Student: The target is soluble cytochrome b562 from Methylococcaceae: MNTFKKILATIAMTVMTSSAFAVANPSYEDVKSAIDNTLAKVEEAKAALDNGANNEAVIDLVTDARQLQKDIANNVLDLKRNQASNVLKQARSALQSNEPQSAKESLTDALNRYKEIKQLYASNH

The starting antibody Fv is: VH: QVQLVQSGAEVKKPGASVKVSCKAFGYTFTKYAMHWVRQAPGQGLEWVGWISDDGSLTNYAQKFQGRVTMTRDTSISTAYMELSRLRSDDTAVYYCARMNSDVNAFDIWGQGTMVTVSS VL: DIQMTQSPSSVSASVGDRVTIACRASESINKFLNWYQQRPGKAPQLLIYAASNLQSGVPSRFSGSGSGTDFTLTINSLQPEDFATYYCQQYATVPRTFGGGTKLEIK

The predicted pose of the binder on its target:
């Protein structure tokens, strides 16, 4: 009984940590990690494109970045996060249309926007 | 009593540097970012820059980039702002201000340090 | 950078008057705006945060309102200690920027 409840609580806690405890009051470290993870992924996407990776590989990295940025949960950041995510969407569209120079410009813009988000969040703490 | 106490007034010649200190009392220094704001005589408030709570991040207003350095010493709960290559239009009162994330605002300000740059 | 425009730059008023000070942002800043009061010869002090919330110890005659680009600070029944300069500040984007200030003087 206690072992089964501990396993269920552990699994539920692991699955539900972001939704059960962090969603209403995400910690500073949780949001900081989400920003850093998103930044790292955008940098990876830009580096891959700059080094001649195929468009589909870069599209996967951009898609991952758009998933990671959803964890940037802070009301002051909401507008900038959405704007940066839209720029990532523009980069993906450019890659789907085989326009790699436009994609490079969009990834550079996105990277600068997530750097700004990092500075804004840190400057408020 | 929570407060920020700044170093005394400075008179400098053009081309010199100044380093203003800001010592924190009554709160956990390492949990709060520090911002710097200046005010020229008879003028408004101008943001200079900030340093993060652990000192790992800084950002400066573009007009000060390359001339300002912000640091902090946690062992004495003191933040510093150094401005180099001073010119007459750097004459101002320089304030340190604590960032409070509960209100997203500067809730505690130092008393200000007058820096006068004259030939 | 987001420019913050305050109006008027100065206003003369008498004790007991109602005074309204405006602050306009060059782009939408939601409610991410603070007001500071600076008495002559003193450091600024936080007055209002997030457009409308009074800081602890601030008298209820002060109120803030607005969202988006247009914000207002209102002082009801002006007191002698309210003669100061008032600054708005946005925190929606880096760098944080201040309005030019509104000096409130005795008429």
């Amino acid at each position: 009984m206690n072992t089964f409840k501990k396993i269920l609580a552990t699994i539920a806690m692991t699955v539900m940590t972001s939704s059960a405890f962090a969603v209403a009051n995400p910690s500073y470290e949780d949001v900081k990690s989400a920003i850093d993870n998103t930044l790292a992924k955008v940098e990876e996407a830009k580096a891959a494109l700059d080094n001649g990776a195929n468009n589909e590989a870069v599209i996967d990295l951009v898609t991952d970045a758009r998933q990671l940025q959803k964890d940037i949960a802070n009301n002051v950041l909401d507008l900038k996060r959405n704007q940066a995510s839209n720029v990532l969407k523009q980069a993906r569209s450019a890659l789907q249309s085989n326009e790699p120079q436009s994609a490079k410009e969009s990834l550079t813009d996105a990277l600068n926007r997530y750097k700004e988000i990092k500075q804004l969040y840190a400057s408020n703490h | 009593q929570v407060q920020l106490v700044q170093s005394g007034a400075e008179v400098k010649k053009p081309g010199a540097s100044v380093k203003v200190s800001c010592k924190a009392f009554g709160y956990t220094f390492t949990k709060y970012a520090m911002h710097w704001v200046r005010q020229a005589p008879g003028q408004g408030l101008e943001w200079v820059g900030w340093i993060s709570d652990d000192g790992s991040l800084t950002n400066y207003a573009q007009k000060f980039q390359g001339r300002v350095t912000m640091t902090r010493d946690t062992s004495i709960s003191t933040a510093y702002m150094e401005l180099s290559r001073l010119r007459s239009d750097d004459t101002a009162v320089y304030y340190c201000a604590r960032m409070n994330s509960d209100v997203n605002a500067f809730d505690i300000w130092g008393q200000g340090t007058m820096v006068t740059v004259s030939s | 950078d987001i420019q913050m425009t305050q109006s008027p730059s100065s206003v003369s008023a008498s004790v007991g008057d109602r005074v309204t000070i405006a602050c306009r942002a060059s782009e939408s800043i939601n409610k991410f705006l603070n007001w500071y009061q600076q008495r002559p010869g003193k450091a600024p002090q936080l007055l209002i945060y997030a457009a409308s919330n009074l800081q602890s110890g601030v008298p209820s005659r002060f109120s803030g309102s607005g969202s988006g680009t247009d914000f207002t600070l209102t002082i009801n029944s002006l007191q002698p200690e309210d003669f100061a300069t008032y600054y708005c500040q946005q925190y929606a984007t880096v760098p944080r920027t201040f309005g030019g200030g509104t000096k409130l003087e005795i008429k």

Tutor: Every structure and outcome here comes from computational prediction, and none is measured.

Student: Numbering each chain sequentially, with H: and L: for the antibody's heavy and light chains and no prefix for the target, what does L:F32M in CDR-L1 do?

Tutor: The starting design has no reliable placement on the target, so L:Phe32 has no dependable contacts. The variant scores below it and is no more interpretable, leaving the cause unknown.

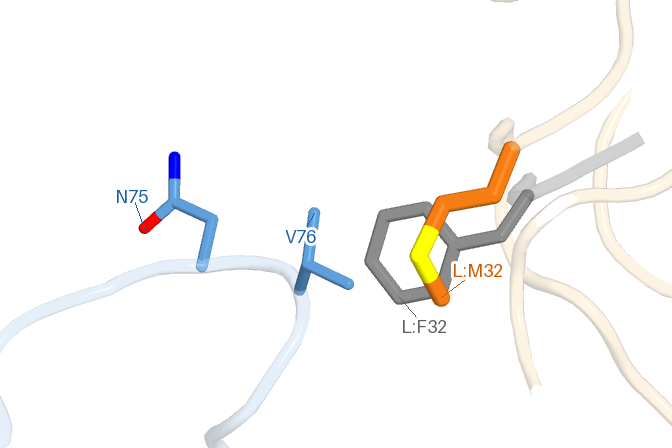
L:F32M near Asn75 and Val76, with the old side chain gray, the new one orange and target residues blue. Only one of the repeated predictions is pictured each time, with dashes for its possible hydrogen bonds; the description keeps to bonds found in a majority of the models.

Student: What about H:A33H in CDR-H1?

Tutor: The alanine's partners are equally uncertain. Histidine underperforms in silico, and there is no trustworthy complex to explain why.

Student: So the alanine stays.

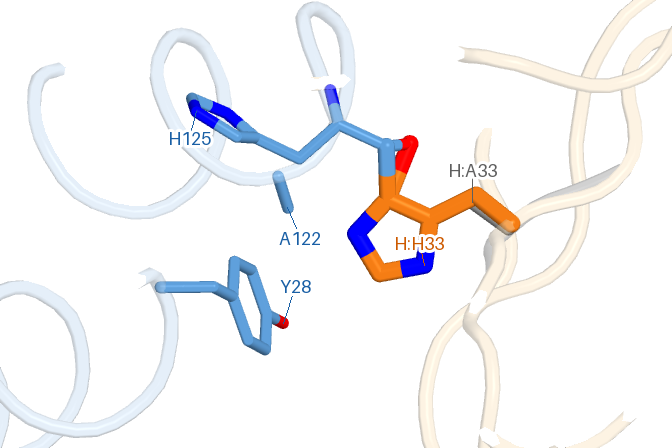
H:A33H with the target's Tyr28, Ala122 and His125.

Student: Suppose H:N59Y in CDR-H2 comes with L:T93Y in CDR-L3?

Tutor: Neither original residue can be assigned contacts. The pair scores below the start, with the docking still unsettled, and neither tyrosine can be singled out.

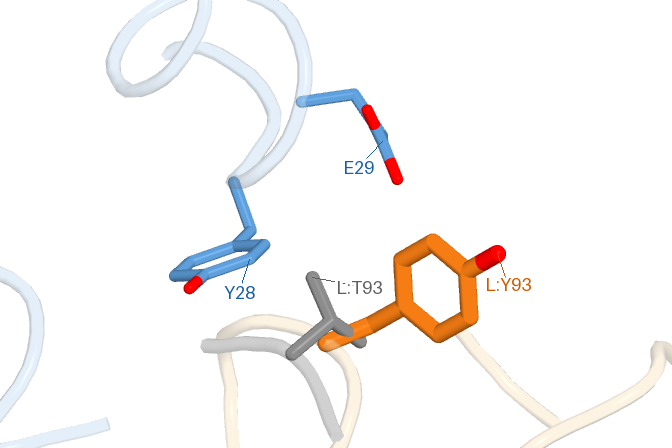
L:T93Y with the target's Tyr28 and Glu29.

Student: And H:N59Y alone?

Tutor: Replacing just that asparagine also underperforms in silico, again without a credible placement. This tyrosine is unfavorable by itself, and the start remains the working design.

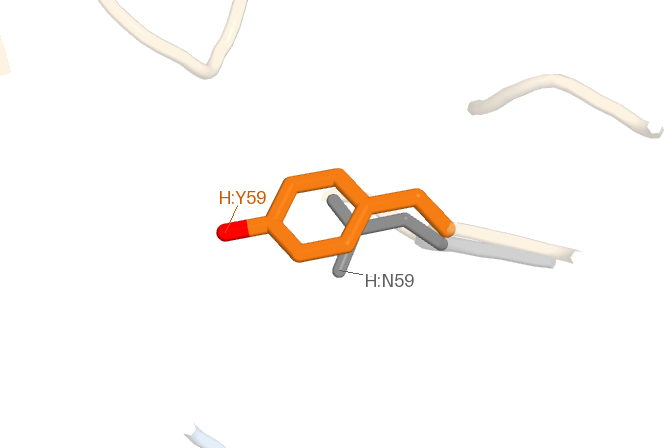
H:N59Y, with no target residue near enough to draw.

Student: What happens with H:S101R in CDR-H3?

Tutor: The serine has no established partner. This variant is predicted to bind far more tightly and becomes the working design. A defined complex emerges, with H:Arg101 lying against His125, the target's last residue, and hydrogen bonding to its backbone. Arginine's reach and hydrogen-bond donors probably supply an anchor that serine is too short to offer.

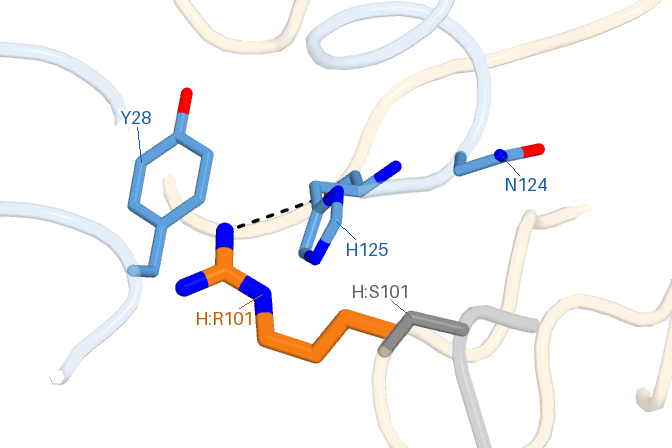
H:S101R with the target's Tyr28, Asn124 and His125.

Student: From there, how does H:D53K in CDR-H2 fare?

Tutor: H:Asp53 only grazes Tyr28. The variant scores about level with the working design and is not kept. Lysine rests against Tyr28, but hydrogen bonds from H:Asn104 to the Asn124 backbone and from L:Arg96 to Ser123 disappear, so gain and loss may cancel.

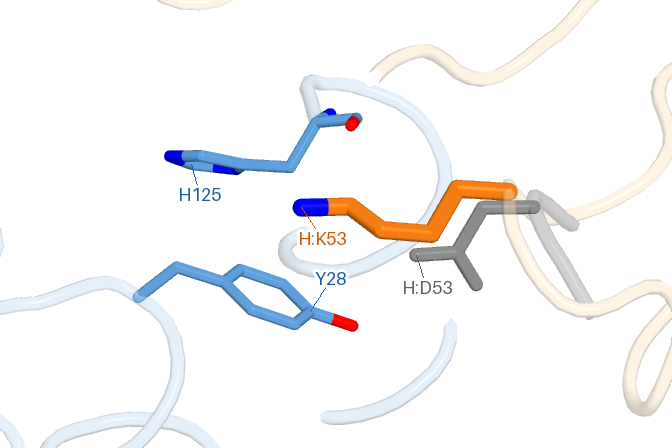
H:D53K with the target's Tyr28 and His125.

Student: What about H:N104Y in CDR-H3?

Tutor: H:Asn104 sits against Asn124 and hydrogen bonds to its backbone. Tyrosine outperforms it in silico and joins the working design. H:Tyr104 hydrogen bonds to Asn74 and contacts Val76, Asn124 and His125, although L:Arg96 loses its bond to Ser123. The ring seems to bridge two stretches of the target, offering a broad surface and a polar tip.

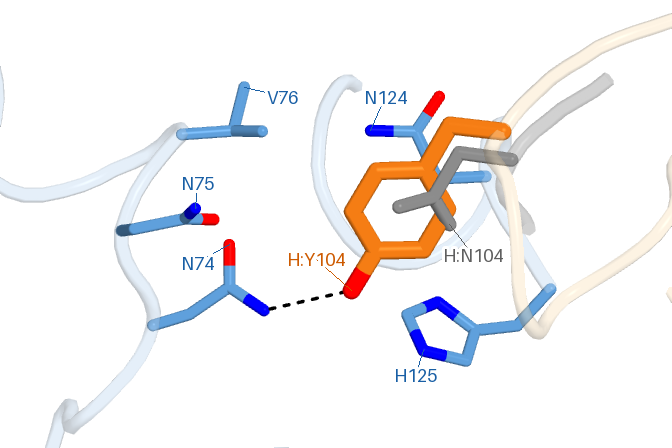
H:N104Y with the target's Asn74, Val76, Asn124 and His125.

Student: And L:F32K?

Tutor: L:Phe32 now lies against Asn75 and Val76. Predicted binding is far weaker with lysine, and the antibody no longer docks reliably. A flexible, charged side chain is presumably a poor replacement for a ring covering valine. Methionine's earlier result also fits a preference for the ring.

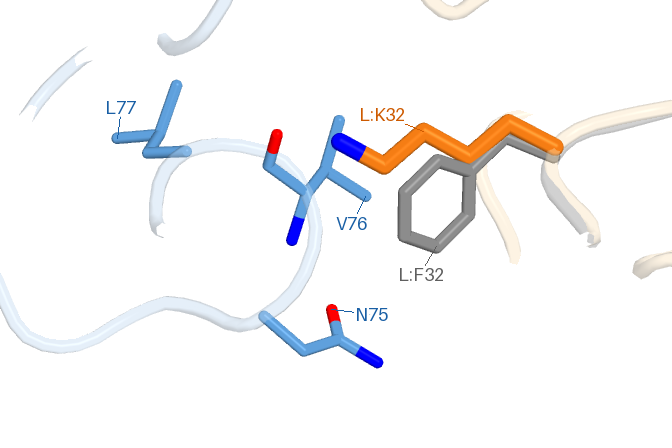
L:F32K with the target's Asn75, Val76 and Leu77.

Student: What does L:Y91R in CDR-L3 do?

Tutor: L:Tyr91 also presses against Val76. The variant scores far below the working design. Arginine merely brushes Val76 and Leu120, and L:Thr93 loses its hydrogen bond to Glu116. H:Arg101 gains contact with Tyr28 and L:Arg96 regains its Ser123 bond, but these apparently cannot make up for lost aromatic cover on Val76.

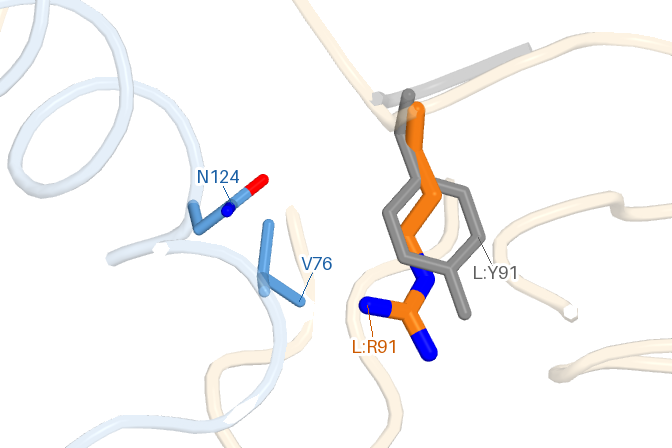
L:Y91R with the target's Val76 and Asn124.

Student: How about H:D53K together with L:R96K in CDR-L3?

Tutor: H:Asp53 skims Tyr28 and His125, while L:Arg96 hydrogen bonds to Asn124. The pair scores above the working design, and both substitutions carry forward. H:Lys53 settles against Tyr28, and L:Lys96 fits against Ser123, bonding to both it and Asn124. H:Tyr104 gains a hydrogen bond to His125, while a backbone bond between H:Ala33 and His125 is lost. Lysine's smaller tip may suit the space beside Ser123. Still, H:D53K made little difference only in an earlier background, and L:R96K is not tested alone, so credit belongs to the pair.

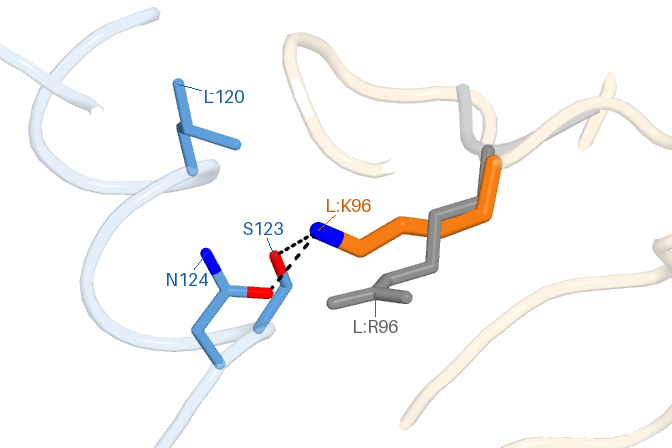
L:R96K with the target's Leu120, Ser123 and Asn124.

Student: What if H:T58V in CDR-H2 is combined with L:K96E?

Tutor: H:Thr58 hardly reaches Gln119, and L:Lys96 holds Ser123 and Asn124. The variant underperforms by a wide margin in silico. The antibody docks differently, with a backbone hydrogen bond linking H:Val58 to the target's Gln96, and L:Glu96 near the like-charged Glu56. Swapping a positive donor for a negative acceptor plausibly undoes the original bonds, though the two substitutions cannot be separated.

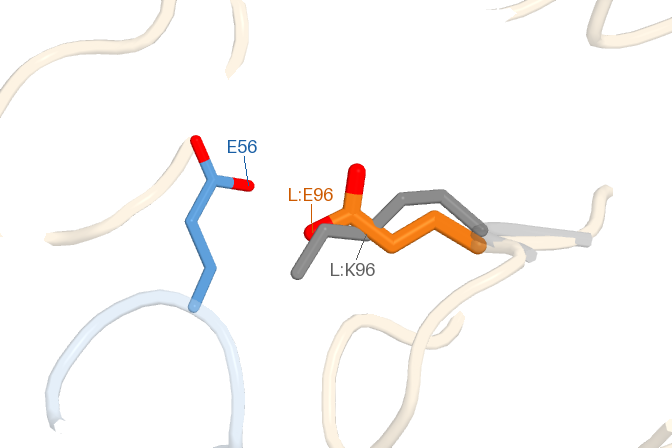
L:K96E with the target's Glu56.

Student: And H:Y104R?

Tutor: H:Tyr104 bonds to Asn74 and His125 while contacting Val76, Asn124 and His125. With arginine, the antibody is predicted to bind far more weakly, and its placement becomes uncertain. Arginine can donate hydrogen bonds, but probably cannot reproduce the ring's fit.

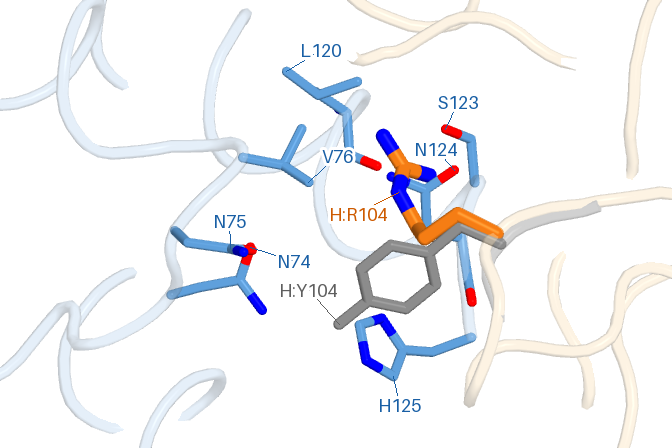
H:Y104R with target residues including Asn74, Val76, Asn124 and His125.

Student: What comes of L:T93P?

Tutor: L:Thr93 hydrogen bonds to Lys80 and Glu116. Proline scores far below it and leaves no dependable complex. It removes the hydroxyl and the backbone NH while constraining the loop, so lost bonds, altered loop shape or both could be responsible.

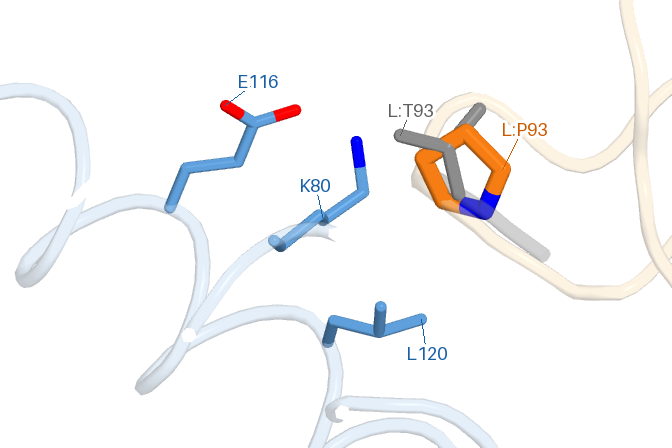
L:T93P with the target's Lys80, Glu116 and Leu120.

Student: How does H:T58A with L:T93Q compare?

Tutor: The heavy-chain threonine lightly touches Gln119, and the light-chain one makes those bonds to Lys80 and Glu116. The prediction is essentially unchanged, so the working design keeps both threonines. H:Ala58 still grazes Gln119, while L:Gln93 only brushes Lys80 and Leu120. Unless alanine compensates, the bonds look dispensable, which suggests that proline's problem is loop shape.

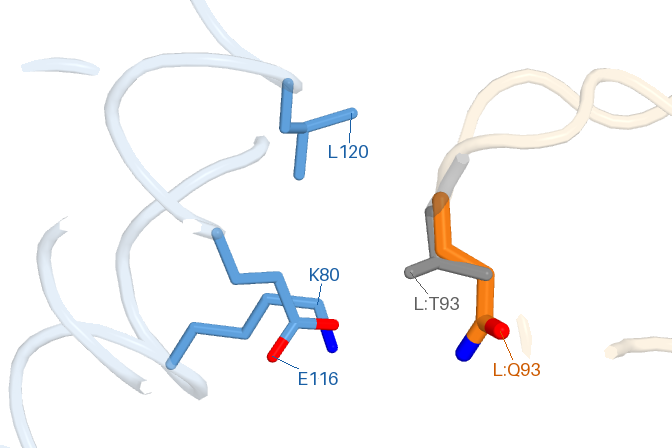
L:T93Q with the target's Lys80, Glu116 and Leu120.

Student: What about L:Y91W?

Tutor: The tyrosine rests on Val76. Tryptophan underperforms it in silico. It keeps that contact, but H:Tyr104 loses its own contact with Val76 and its bonds to Asn74 and His125. The larger ring may crowd its heavy-chain neighbor out of position.

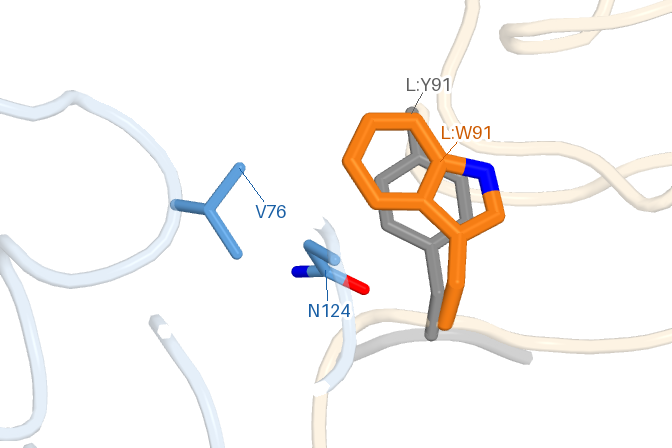
L:Y91W with the target's Val76 and Asn124.

Student: And H:Y104K?

Tutor: H:Tyr104 spans from Asn74 and Val76 to Asn124 and His125. Lysine scores far below it, with no reliable docking. As with arginine, length and positive charge seem unable to stand in for a flat ring bearing a hydroxyl.

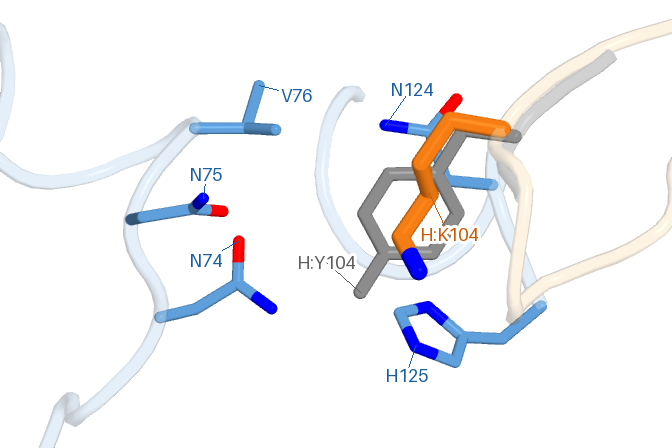
H:Y104K with the target's Asn74, Val76, Asn124 and His125.

Student: Which design comes out best overall?

Tutor: The one carrying H:D53K, H:S101R, H:N104Y and L:R96K. It is predicted to bind far more tightly than the start, with a confidently modelled interface. Its sequence is: VH: QVQLVQSGAEVKKPGASVKVSCKAFGYTFTKYAMHWVRQAPGQGLEWVGWISKDGSLTNYAQKFQGRVTMTRDTSISTAYMELSRLRSDDTAVYYCARMNRDVYAFDIWGQGTMVTVSS VL: DIQMTQSPSSVSASVGDRVTIACRASESINKFLNWYQQRPGKAPQLLIYAASNLQSGVPSRFSGSGSGTDFTLTINSLQPEDFATYYCQQYATVPKTFGGGTKLEIK

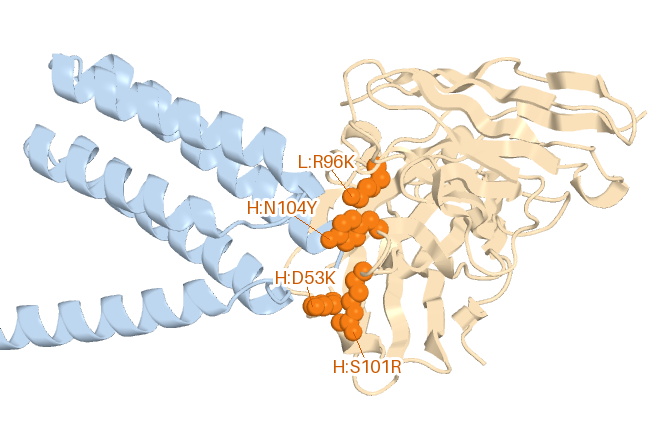
The whole final complex, with the target pale blue, the binder pale orange and side chains that differ from the start as orange spheres.

Student: What does this target want from a binder?

Tutor: The predictions favor gripping the end of its last helix and His125 while covering nearby Val76 with aromatic rings. In CDR-H3, that means the long H:Arg101 against His125 and H:Tyr104 bridging both patches. L:Phe32 and L:Tyr91 complete the cover on Val76. Two lysines are favored as a pair, L:Lys96 donating hydrogen bonds to Ser123 and Asn124, and H:Lys53 lying against Tyr28.

Other modelled contacts line that helix, though no variant tests them: H:His35 bonds to the Ser123 backbone, H:Trp50 covers Gln119, Ala122 and Ser123, H:Leu57 meets Lys118, H:Met99 meets Asn124, and L:Val94 meets Leu120.

Positions H:58 and L:93 appear to tolerate some change. The predictions argue against trading the rings around Val76 for positively charged side chains or enlarging L:Tyr91 to tryptophan. They also disfavor proline at L:93 and, less certainly, a negative charge at L:96.